Substitutions in a minibinder against a winged helix DNA-binding domain-containing protein

The target was a winged helix DNA-binding domain-containing protein from Alphaproteobacteria.

Target sequence: MVSDMTEEQPDRIIHQPVRTRIMAALFPLDPGAMLEFRDLKILTGASDGNLGGHITALEKARYIEVIKDFKAKRPRTRLMLSAEGRKAFDAYRTFLRALLDDGG

Starting binder sequence: DDDDDEAIERLFRRTYSAMASLARDNDGVAIALFTFVIFIYKLDGNDDDADDIAESADVLVSYLRRVFRRAGVSSDDIDAVISLFRRLVDRRIQ

Folding the sequences together gives this model.
């Protein structure tokens, strides 16, 4: 068994299938652009019961901002990628690209 | 129905080929294409009625247009991708 040189670790908050998909859905949009929670469920393909806890984890990490307000007297929850979240996802993408290129 | 499969295959191959270079250099394009595929894949387990599926498909279409337009994809190529998506959704609903 050879001792591996592990020089960097993926972001442990983002490195989870549902959380990666949440970040990926927000990333291509303009800075400050928002997605509604119901639309995010559609875009990520996540089940109802799983999405809320992952959003809370990303919010606690300051990677997303959650805005709760009303539209036509109905509750509305919107999400946007924060500046810290964008930087963290850029680093996460760089880590993944390094893994994919390492097979050369 | 076999003819529809061939048309979908040709449209997919042409559309993907046109966007392959952009997807390599633009993660937004790659993400949008991945989101498209996941949506189609999950339709088989979807019990929603046709109106609810159409509403969800409209959300994805709006998202794809926002991302592709920002990435500089031509209107013709965007329309081709959306047309492919609509055909795949319609086939899965039937």
């Amino acid at each position: 068994m050879v001792s591996d040189m592990t020089e960097e670790q993926p972001d442990r908050i983002i490195h989870q299938p549902v959380r990666t998909r949440i970040m990926a859905a927000l990333f291509p949009l303009d800075p400050g652009a928002m997605l509604e929670f119901r639309d995010l469920k559609i875009l990520t393909g996540a089940s109802d019961g799983n999405l809320g806890g992952h959003i809370t984890a990303l919010e606690k990490a300051r990677y997303i901002e959650v805005i709760k307000d009303f539209k036509a007297k109905r509750p509305r929850t919107r999400l946007m990628l924060s500046a810290e979240g964008r930087k963290a996802f850029d680093a996460y993408r760089t880590f993944l690209r390094a893994l994919l290129d390492d097979g050369g | 129905d076999d003819d529809d499969d061939e048309a979908i295959e040709r449209l997919f191959r042409r559309t993907y080929s046109a966007m392959a270079s952009l997807a390599r250099d633009n993660d937004g394009v790659a993400i949008a294409l991945f989101t498209f595929v996941i949506f189609i894949y999950k339709l088989d387990g979807n019990d929603d009625d046709a109106d609810d599926i159409a509403e969800s498909a409209d959300v994805l279409v709006s998202y794809l247009r926002r991302v592709f337009r920002r990435a500089g994809v031509s209107s013709d190529d965007i329309d081709a991708v959306i047309s492919l998506f609509r055909r795949l959704v319609d086939r899965r609903i039937q």

All structures and binding outcomes described here were predicted computationally, and none was measured.

Variant 1. The I38S+R70Y form of the binder was predicted to grip the target more tightly than the starting design. In binder helix 2, I38 had only grazed target R21 and T44, and serine made no lasting contact. In helix 3, R70 had lain against target L29 and D30, forming a salt bridge to the latter and a hydrogen bond to the target P28 backbone. Tyrosine gave up those polar links but extended the packing to target P31, while binder F39 lost contact with target I42. A flat ring may suit this target loop, although neither substitution was tried alone. This variant became the template, the design on which further substitutions were made.

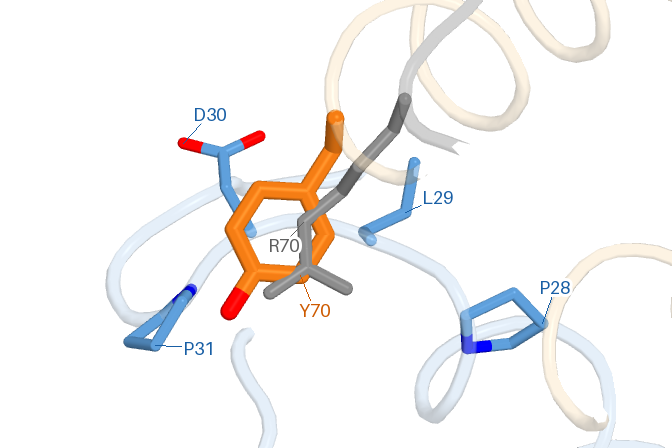
R70Y beside target P28, L29, D30 and P31, with the old side chain in gray, the new one in orange and target residues in blue. The close-ups each come from a single predicted structure, whose polar contacts are dashed; only those that persist from model to model count as bonds in the text.

Variant 2. The computed verdict on S38Y was reduced binding. Where serine had made no lasting contact, tyrosine only brushed target R21 and T44, much as the original isoleucine had. The extra bulk apparently found no useful surface to bury, and the template kept S38.

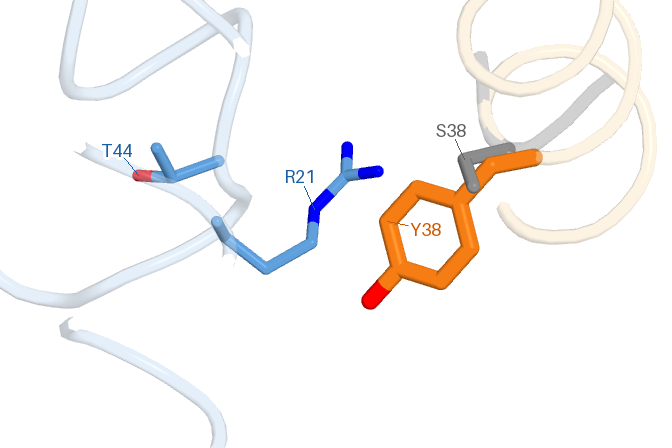
S38Y with target R21 and T44.

Variant 3. G28P seemed to diminish predicted affinity sharply. Binder G28, in helix 2, had lightly touched target P28, whereas the new proline had no stable partner. The binder shifted on the target, and its D27 lost both packing and a salt bridge with target R93. Proline restricts the backbone and lacks an amide hydrogen, which may have disturbed the seating of this part of the helix. The template was retained.

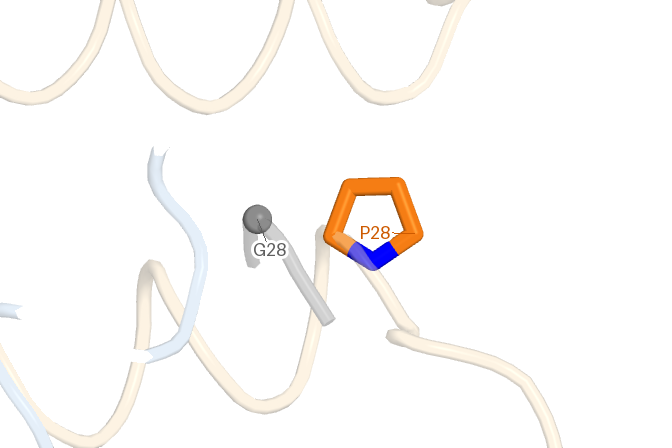
G28P, with the previous binder superimposed on the new pose and no target residue near enough to draw.

Variant 4. Put to the computational test, Y63D came out far behind the template. Binder Y63, in helix 3, had hydrogen-bonded to the target A25 backbone and packed against target A25, L29 and L43. With aspartate, the binder could no longer be placed reliably. A short, charged side chain probably could neither cover this nonpolar patch nor reach the backbone as the tyrosine had. Y63 stayed in the template.

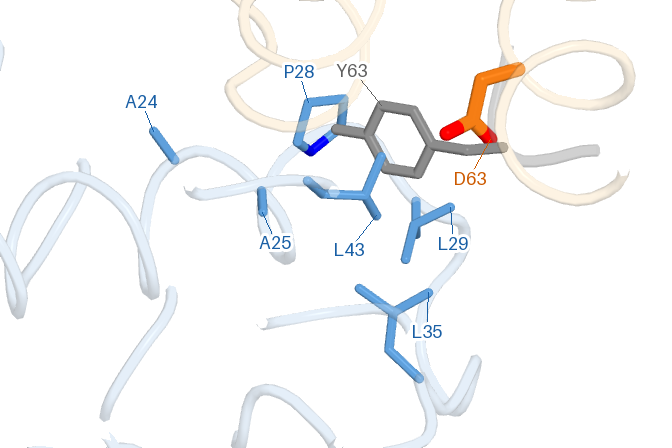
Y63D overlaid on the earlier pose, with target A24, A25, P28, L29, L35 and L43.

Variant 5. Introducing L60M was predicted to raise binding to the target substantially. Leucine in binder helix 3 had scarcely reached target L43, but methionine packed against it. Helix 2 also gained contacts, binder I31 with target F89 and binder F34 with target R21 and A24. The longer, unbranched side chain may have filled a gap and let both helices settle more closely. This variant became the template.

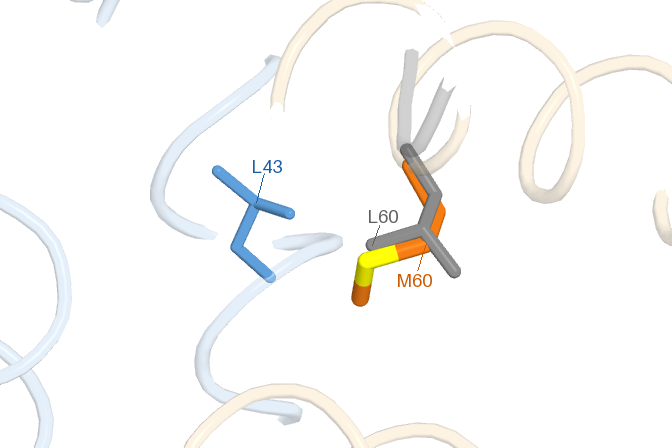
L60M with target L43.

Variant 6. The D25S form of the binder was modelled as gripping the target far less tightly. Neither residue at this helix 1 position made a persistent target contact. Elsewhere, binder I31 lost its packing with target F27, F89 and R93, although binder D27 gained a salt bridge to target R97 and binder S56 met target I42. The effect was presumably indirect, since no contact at the substituted position explained it. The substitution was dropped.

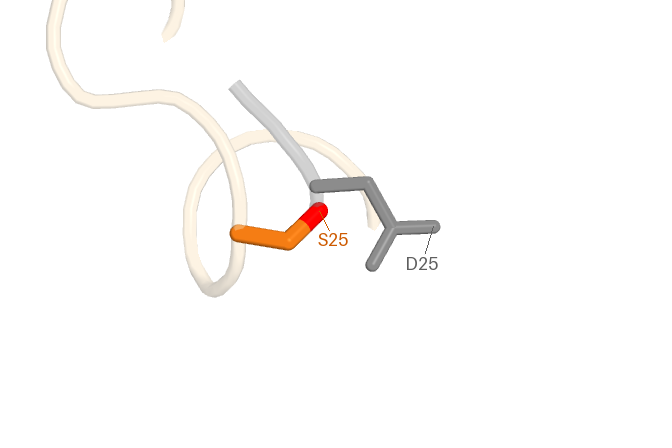
D25S, with no target residue close enough to be shown.

Variant 7. The predicted verdict on I31Y+F34Y+T35Y was greatly reduced binding. Along binder helix 2, Y31 kept the isoleucine's contacts with target A24, F27, P28, F89 and R93, adding a hydrogen bond to that arginine. Binder Y35 retained target L43, reached target A24 and A25, and hydrogen-bonded to the target R21 backbone. However, binder Y34 only skimmed target R21, where phenylalanine had packed against both it and target A24. Binder F39 left target I42, and binder K42 left target G45 and sat near the like charge of target R21. The larger rings may together have displaced the helix at a cost that new hydrogen bonds could not repay. The template stood.

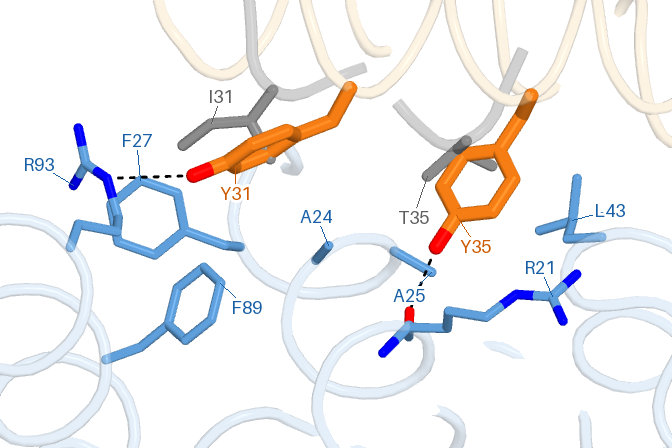
I31Y+T35Y among target R21, A24, A25, F27, L43, F89 and R93.

Variant 8. G28A+F34Y+Y70F appeared to diminish modelled affinity greatly. Alanine rested more fully on target P28 than glycine had, but binder Y34 lost the hold on target R21 and A24, and binder F70 kept target D30 and P31 while releasing target L29. Binder I31 also left target F89, and binder R66 lost its hydrogen bond to the target M34 backbone. Tyrosine had again engaged less well than phenylalanine at binder position 34, suggesting an awkward fit for the hydroxyl, though its share of the loss was not isolated. The template was unchanged.

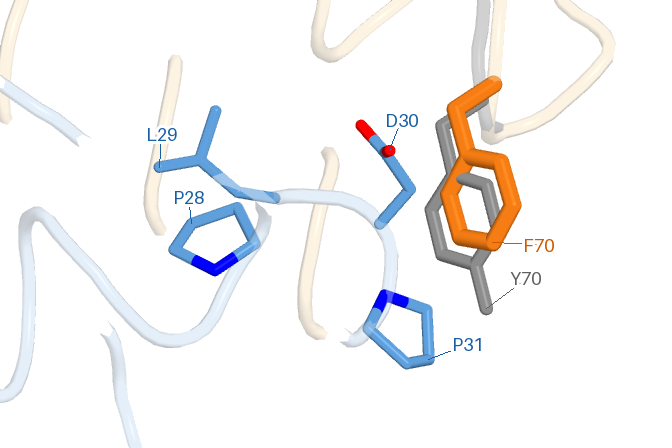
Y70F beside target P28, L29, D30 and P31.

Variant 9. If tested, G28I+T35L+F39I would be expected to finish far behind the template. In binder helix 2, I28 packed against target P28, position 35 switched from target L43 to target A24 and A25, and position 39 switched from target I42 to target L43. Binder F34 meanwhile lost target R21 and A24, and binder I31 lost target F89. Each new side chain found a nonpolar partner, but the combination seemingly disrupted the existing fit. None was carried forward.

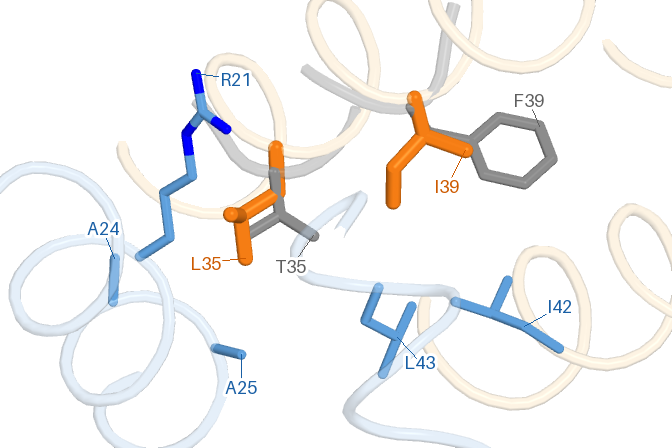
T35L+F39I with target R21, A24, A25, I42 and L43.

Variant 10. Introducing M60L+Y63I+V67L lowered predicted binding severely. In the template, these helix 3 residues had together covered target A25, P28, L29 and L43, but the variant had no dependable binding arrangement. It reversed the favorable methionine substitution and removed the ring and hydroxyl of binder Y63, either of which could have contributed. The effect of V67L could not be separated, and the template was kept.

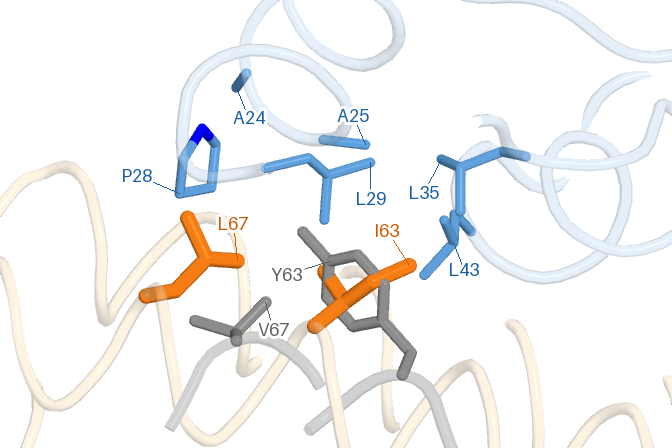
Y63I+V67L with target A24, A25, P28, L29, L35 and L43.

Variant 11. The E55L+S56P form was predicted to hold the target much less tightly. Binder E55 had made no steady contact and binder S56 had only grazed target I42, yet the variant's position on the target became uncertain. With so little direct contact to lose, distortion of helix 3 by proline was a plausible cause, though removing the negative charge may also have mattered. Both substitutions were discarded.

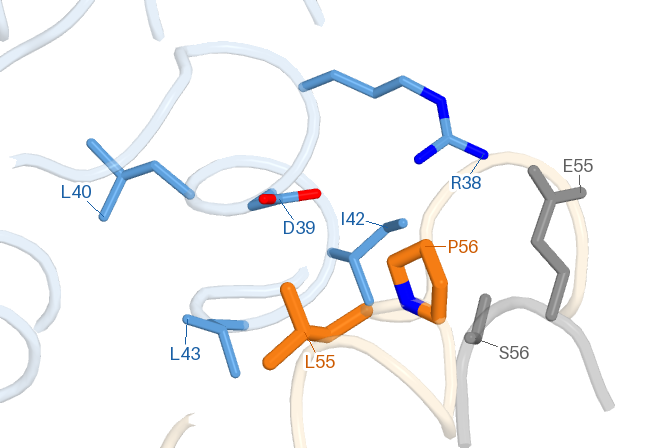
E55L+S56P superimposed on the earlier pose, with target R38, D39, L40, I42 and L43.

Variant 12. For S56K, the modelled verdict was reduced binding. Lysine packed against target I42, which serine had hardly reached, and binder D27 and R66 gained contacts with target R97 and A33, respectively. Against that, binder I31 lost target F89 and R93, binder F34 lost target R21, and binder K42 came near that same positively charged arginine. The losses along helix 2 appeared to outweigh the local gain, so the template did not change.

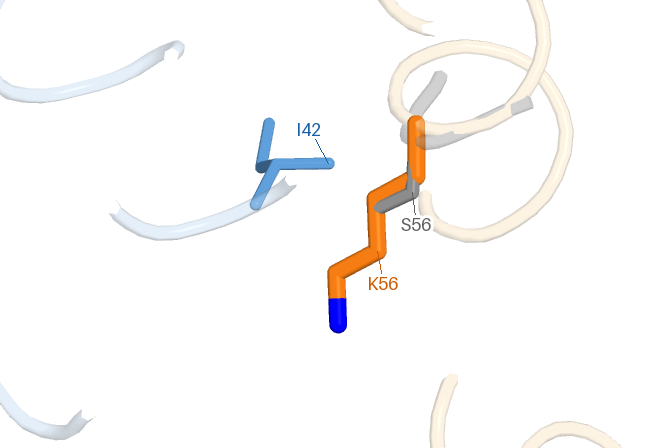
S56K with target I42.

Variant 13. A32E+F34D+R66H seemed to cut computed affinity steeply. In the template, binder A32 had lightly touched target P28, binder F34 had covered target R21 and A24, and binder R66 had rested on target L29 while hydrogen-bonding to the target M34 backbone. The variant yielded no trustworthy complex. Placing carboxylates near nonpolar surface was probably costly, and histidine lacks the reach of arginine, but these effects could not be told apart. The variant was set aside.

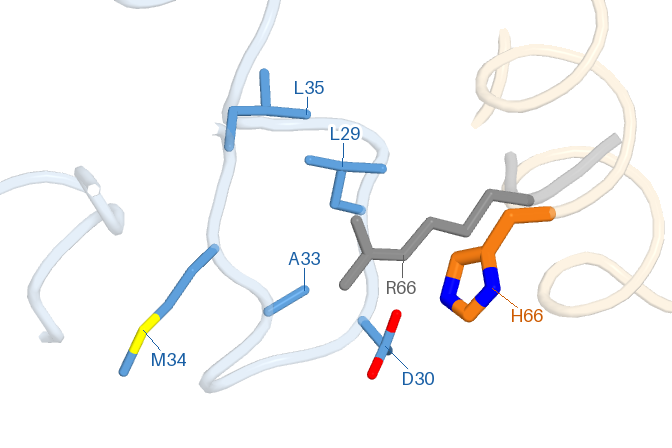
R66H overlaid on the earlier pose, with target L29, D30, A33, M34 and L35.

Variant 14. In a test, G28A+K42A would be expected to fall well behind the template. Alanine again packed against target P28, while shortening binder K42, farther along helix 2, removed its contact with target G45. Binder I31 lost target F89, and binder F34 lost target R21 and A24, despite a new salt bridge from binder D27 to target R97. The lysine may have helped steady the helix, although it was not changed alone. The template remained in place.

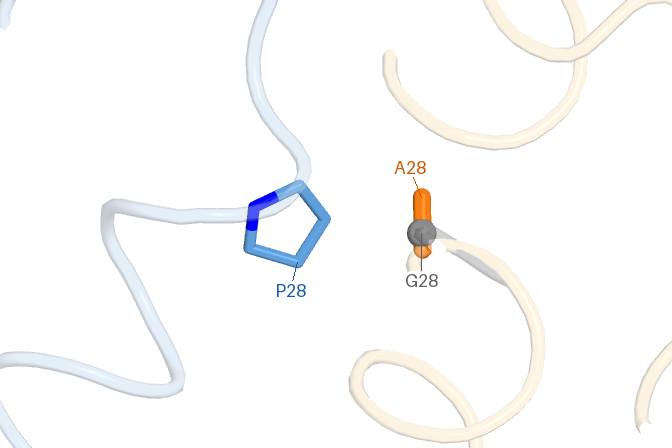
G28A with target P28.

Variant 15. Introducing Y16V+G28A+S56K raised predicted binding to the target. Binder position 16, in helix 1, had no lasting contact before or after. Binder A28 and K56 turned glancing contacts into packing with target P28 and I42, respectively. Binder R66 gained target A33 but lost its bond to the target M34 backbone, binder V67 gained target L29, and binder I31 lost target F89. S56K alone had been unfavorable, and G28A had appeared only in unfavorable combinations, so the benefit apparently depended on context or on an indirect effect of Y16V. The contacts did not settle which. All three substitutions entered the template.

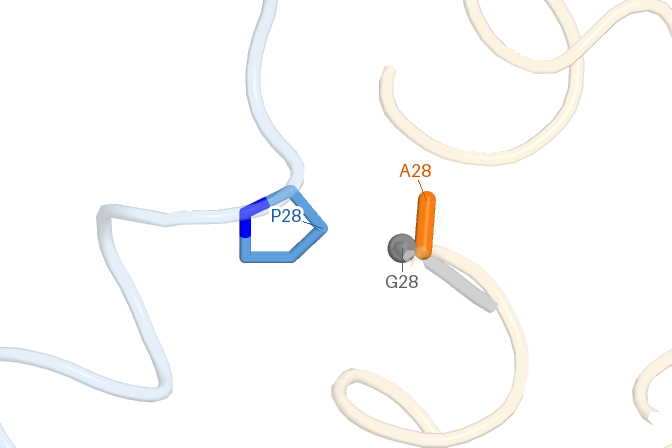
G28A in this variant, next to target P28.

Variant 16. The F34Q+T35N+Y63G form of the binder was computed to grip the target far more weakly. Binder F34 had packed against target R21 and A24, binder T35 against target L43, and binder Y63 against target A25, L29 and L43. No reliable placement emerged after the changes. Polar amides and a glycine presumably stripped too much nonpolar surface from the interface, and glycine may also have loosened helix 3. The template was kept.

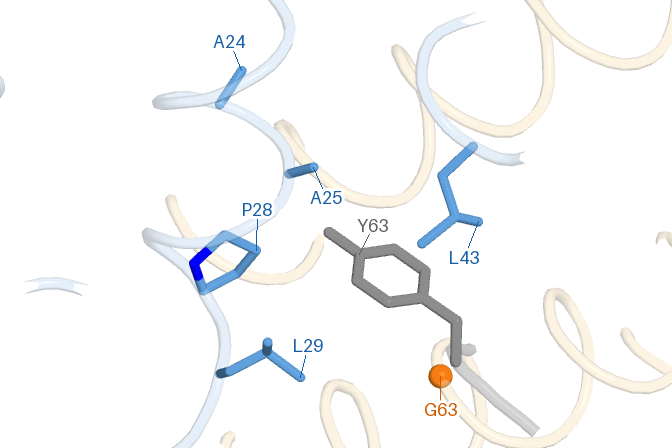
Y63G laid over the earlier pose, with target A24, A25, P28, L29 and L43.

Variant 17. The computed verdict on K42N+R66F+Y70L was much weaker binding. In the template, binder K42 had contacted target G45, binder R66 had packed against target L29 and A33 with a salt bridge to target D30, and binder Y70 had covered target D30 and P31. The variant could not be positioned with confidence. Phenylalanine cannot pair with an acidic residue and leucine offers no flat face, so a poorer match to the target loop was one possible reason. None of the substitutions was adopted.

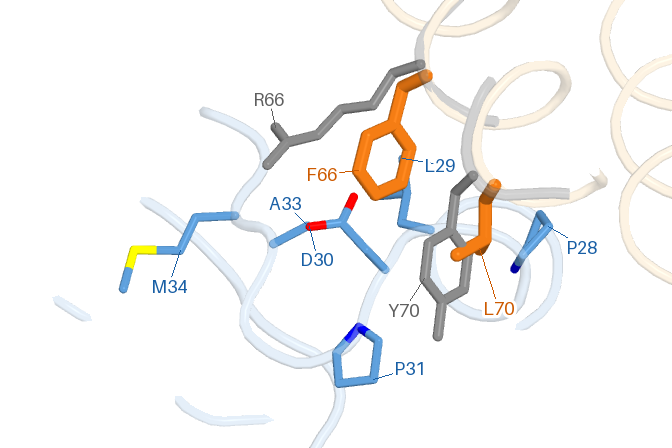
R66F+Y70L superimposed on the earlier pose, with target P28, L29, D30, P31, A33 and M34.

Variant 18. S38T+A71N seemed to diminish predicted affinity. Threonine packed against target R21, which serine had only brushed. In helix 3, asparagine hydrogen-bonded to the target P28 backbone, where alanine had had no steady partner. Binder I31 regained target F89, but binder E55 lost a salt bridge to target R38 and binder R66 lost target A33. Those losses may have outweighed the gains, and the template was retained.

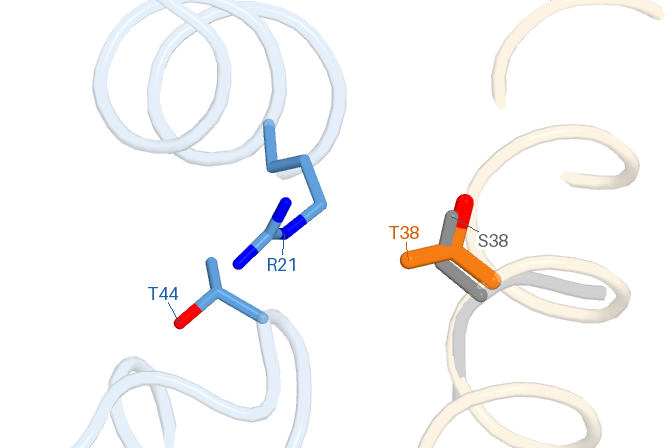
S38T with target R21 and T44.

The best design overall was variant 15, which carried Y16V+G28A+I38S+S56K+L60M+R70Y relative to the start. Its interface was modelled with confidence, and it was predicted to bind far better than the starting design.

Final binder sequence: DDDDDEAIERLFRRTVSAMASLARDNDAVAIALFTFVSFIYKLDGNDDDADDIAEKADVMVSYLRRVFRYAGVSSDDIDAVISLFRRLVDRRIQ

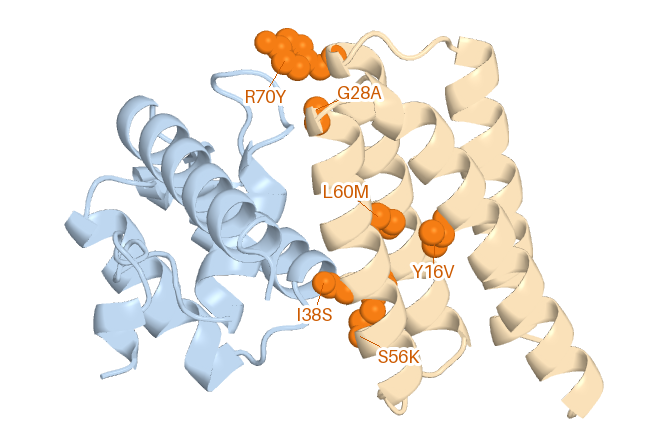
The whole final complex, with the target in pale blue, the binder in pale orange and side chains that differ from the start as orange spheres.

The predictions favored a binder whose helices 2 and 3 covered the nonpolar surface formed by target A24, A25, F27, P28, L29, I42 and L43. On binder helix 3, the clearest preferences were tyrosine at 63, combining packing with a hydrogen bond to the target backbone, and flexible methionine at 60, flanked by compact V59 and V67. On helix 2, the favored set was a small residue at 28, aliphatic I31, aromatic F34 and F39, modest T35 and a small serine at 38, though most of that evidence came from combined substitutions.

At the edges, the favored design paired binder D27, E55 and R66 with the opposite charges of target R93, R38 and D30, respectively. It also laid the ring of binder Y70 over target D30 and P31, and the long side chains of binder K42 and K56 against target G45 and I42. The predictions argued against proline in the contacting helices, acidic or small polar replacements for the central aromatics, enlarging several helix 2 residues at once, and serine in place of binder D25 despite its lack of steady contact. New contacts at one position often failed to improve predicted binding when binder I31 or F34 lost packing at the same time.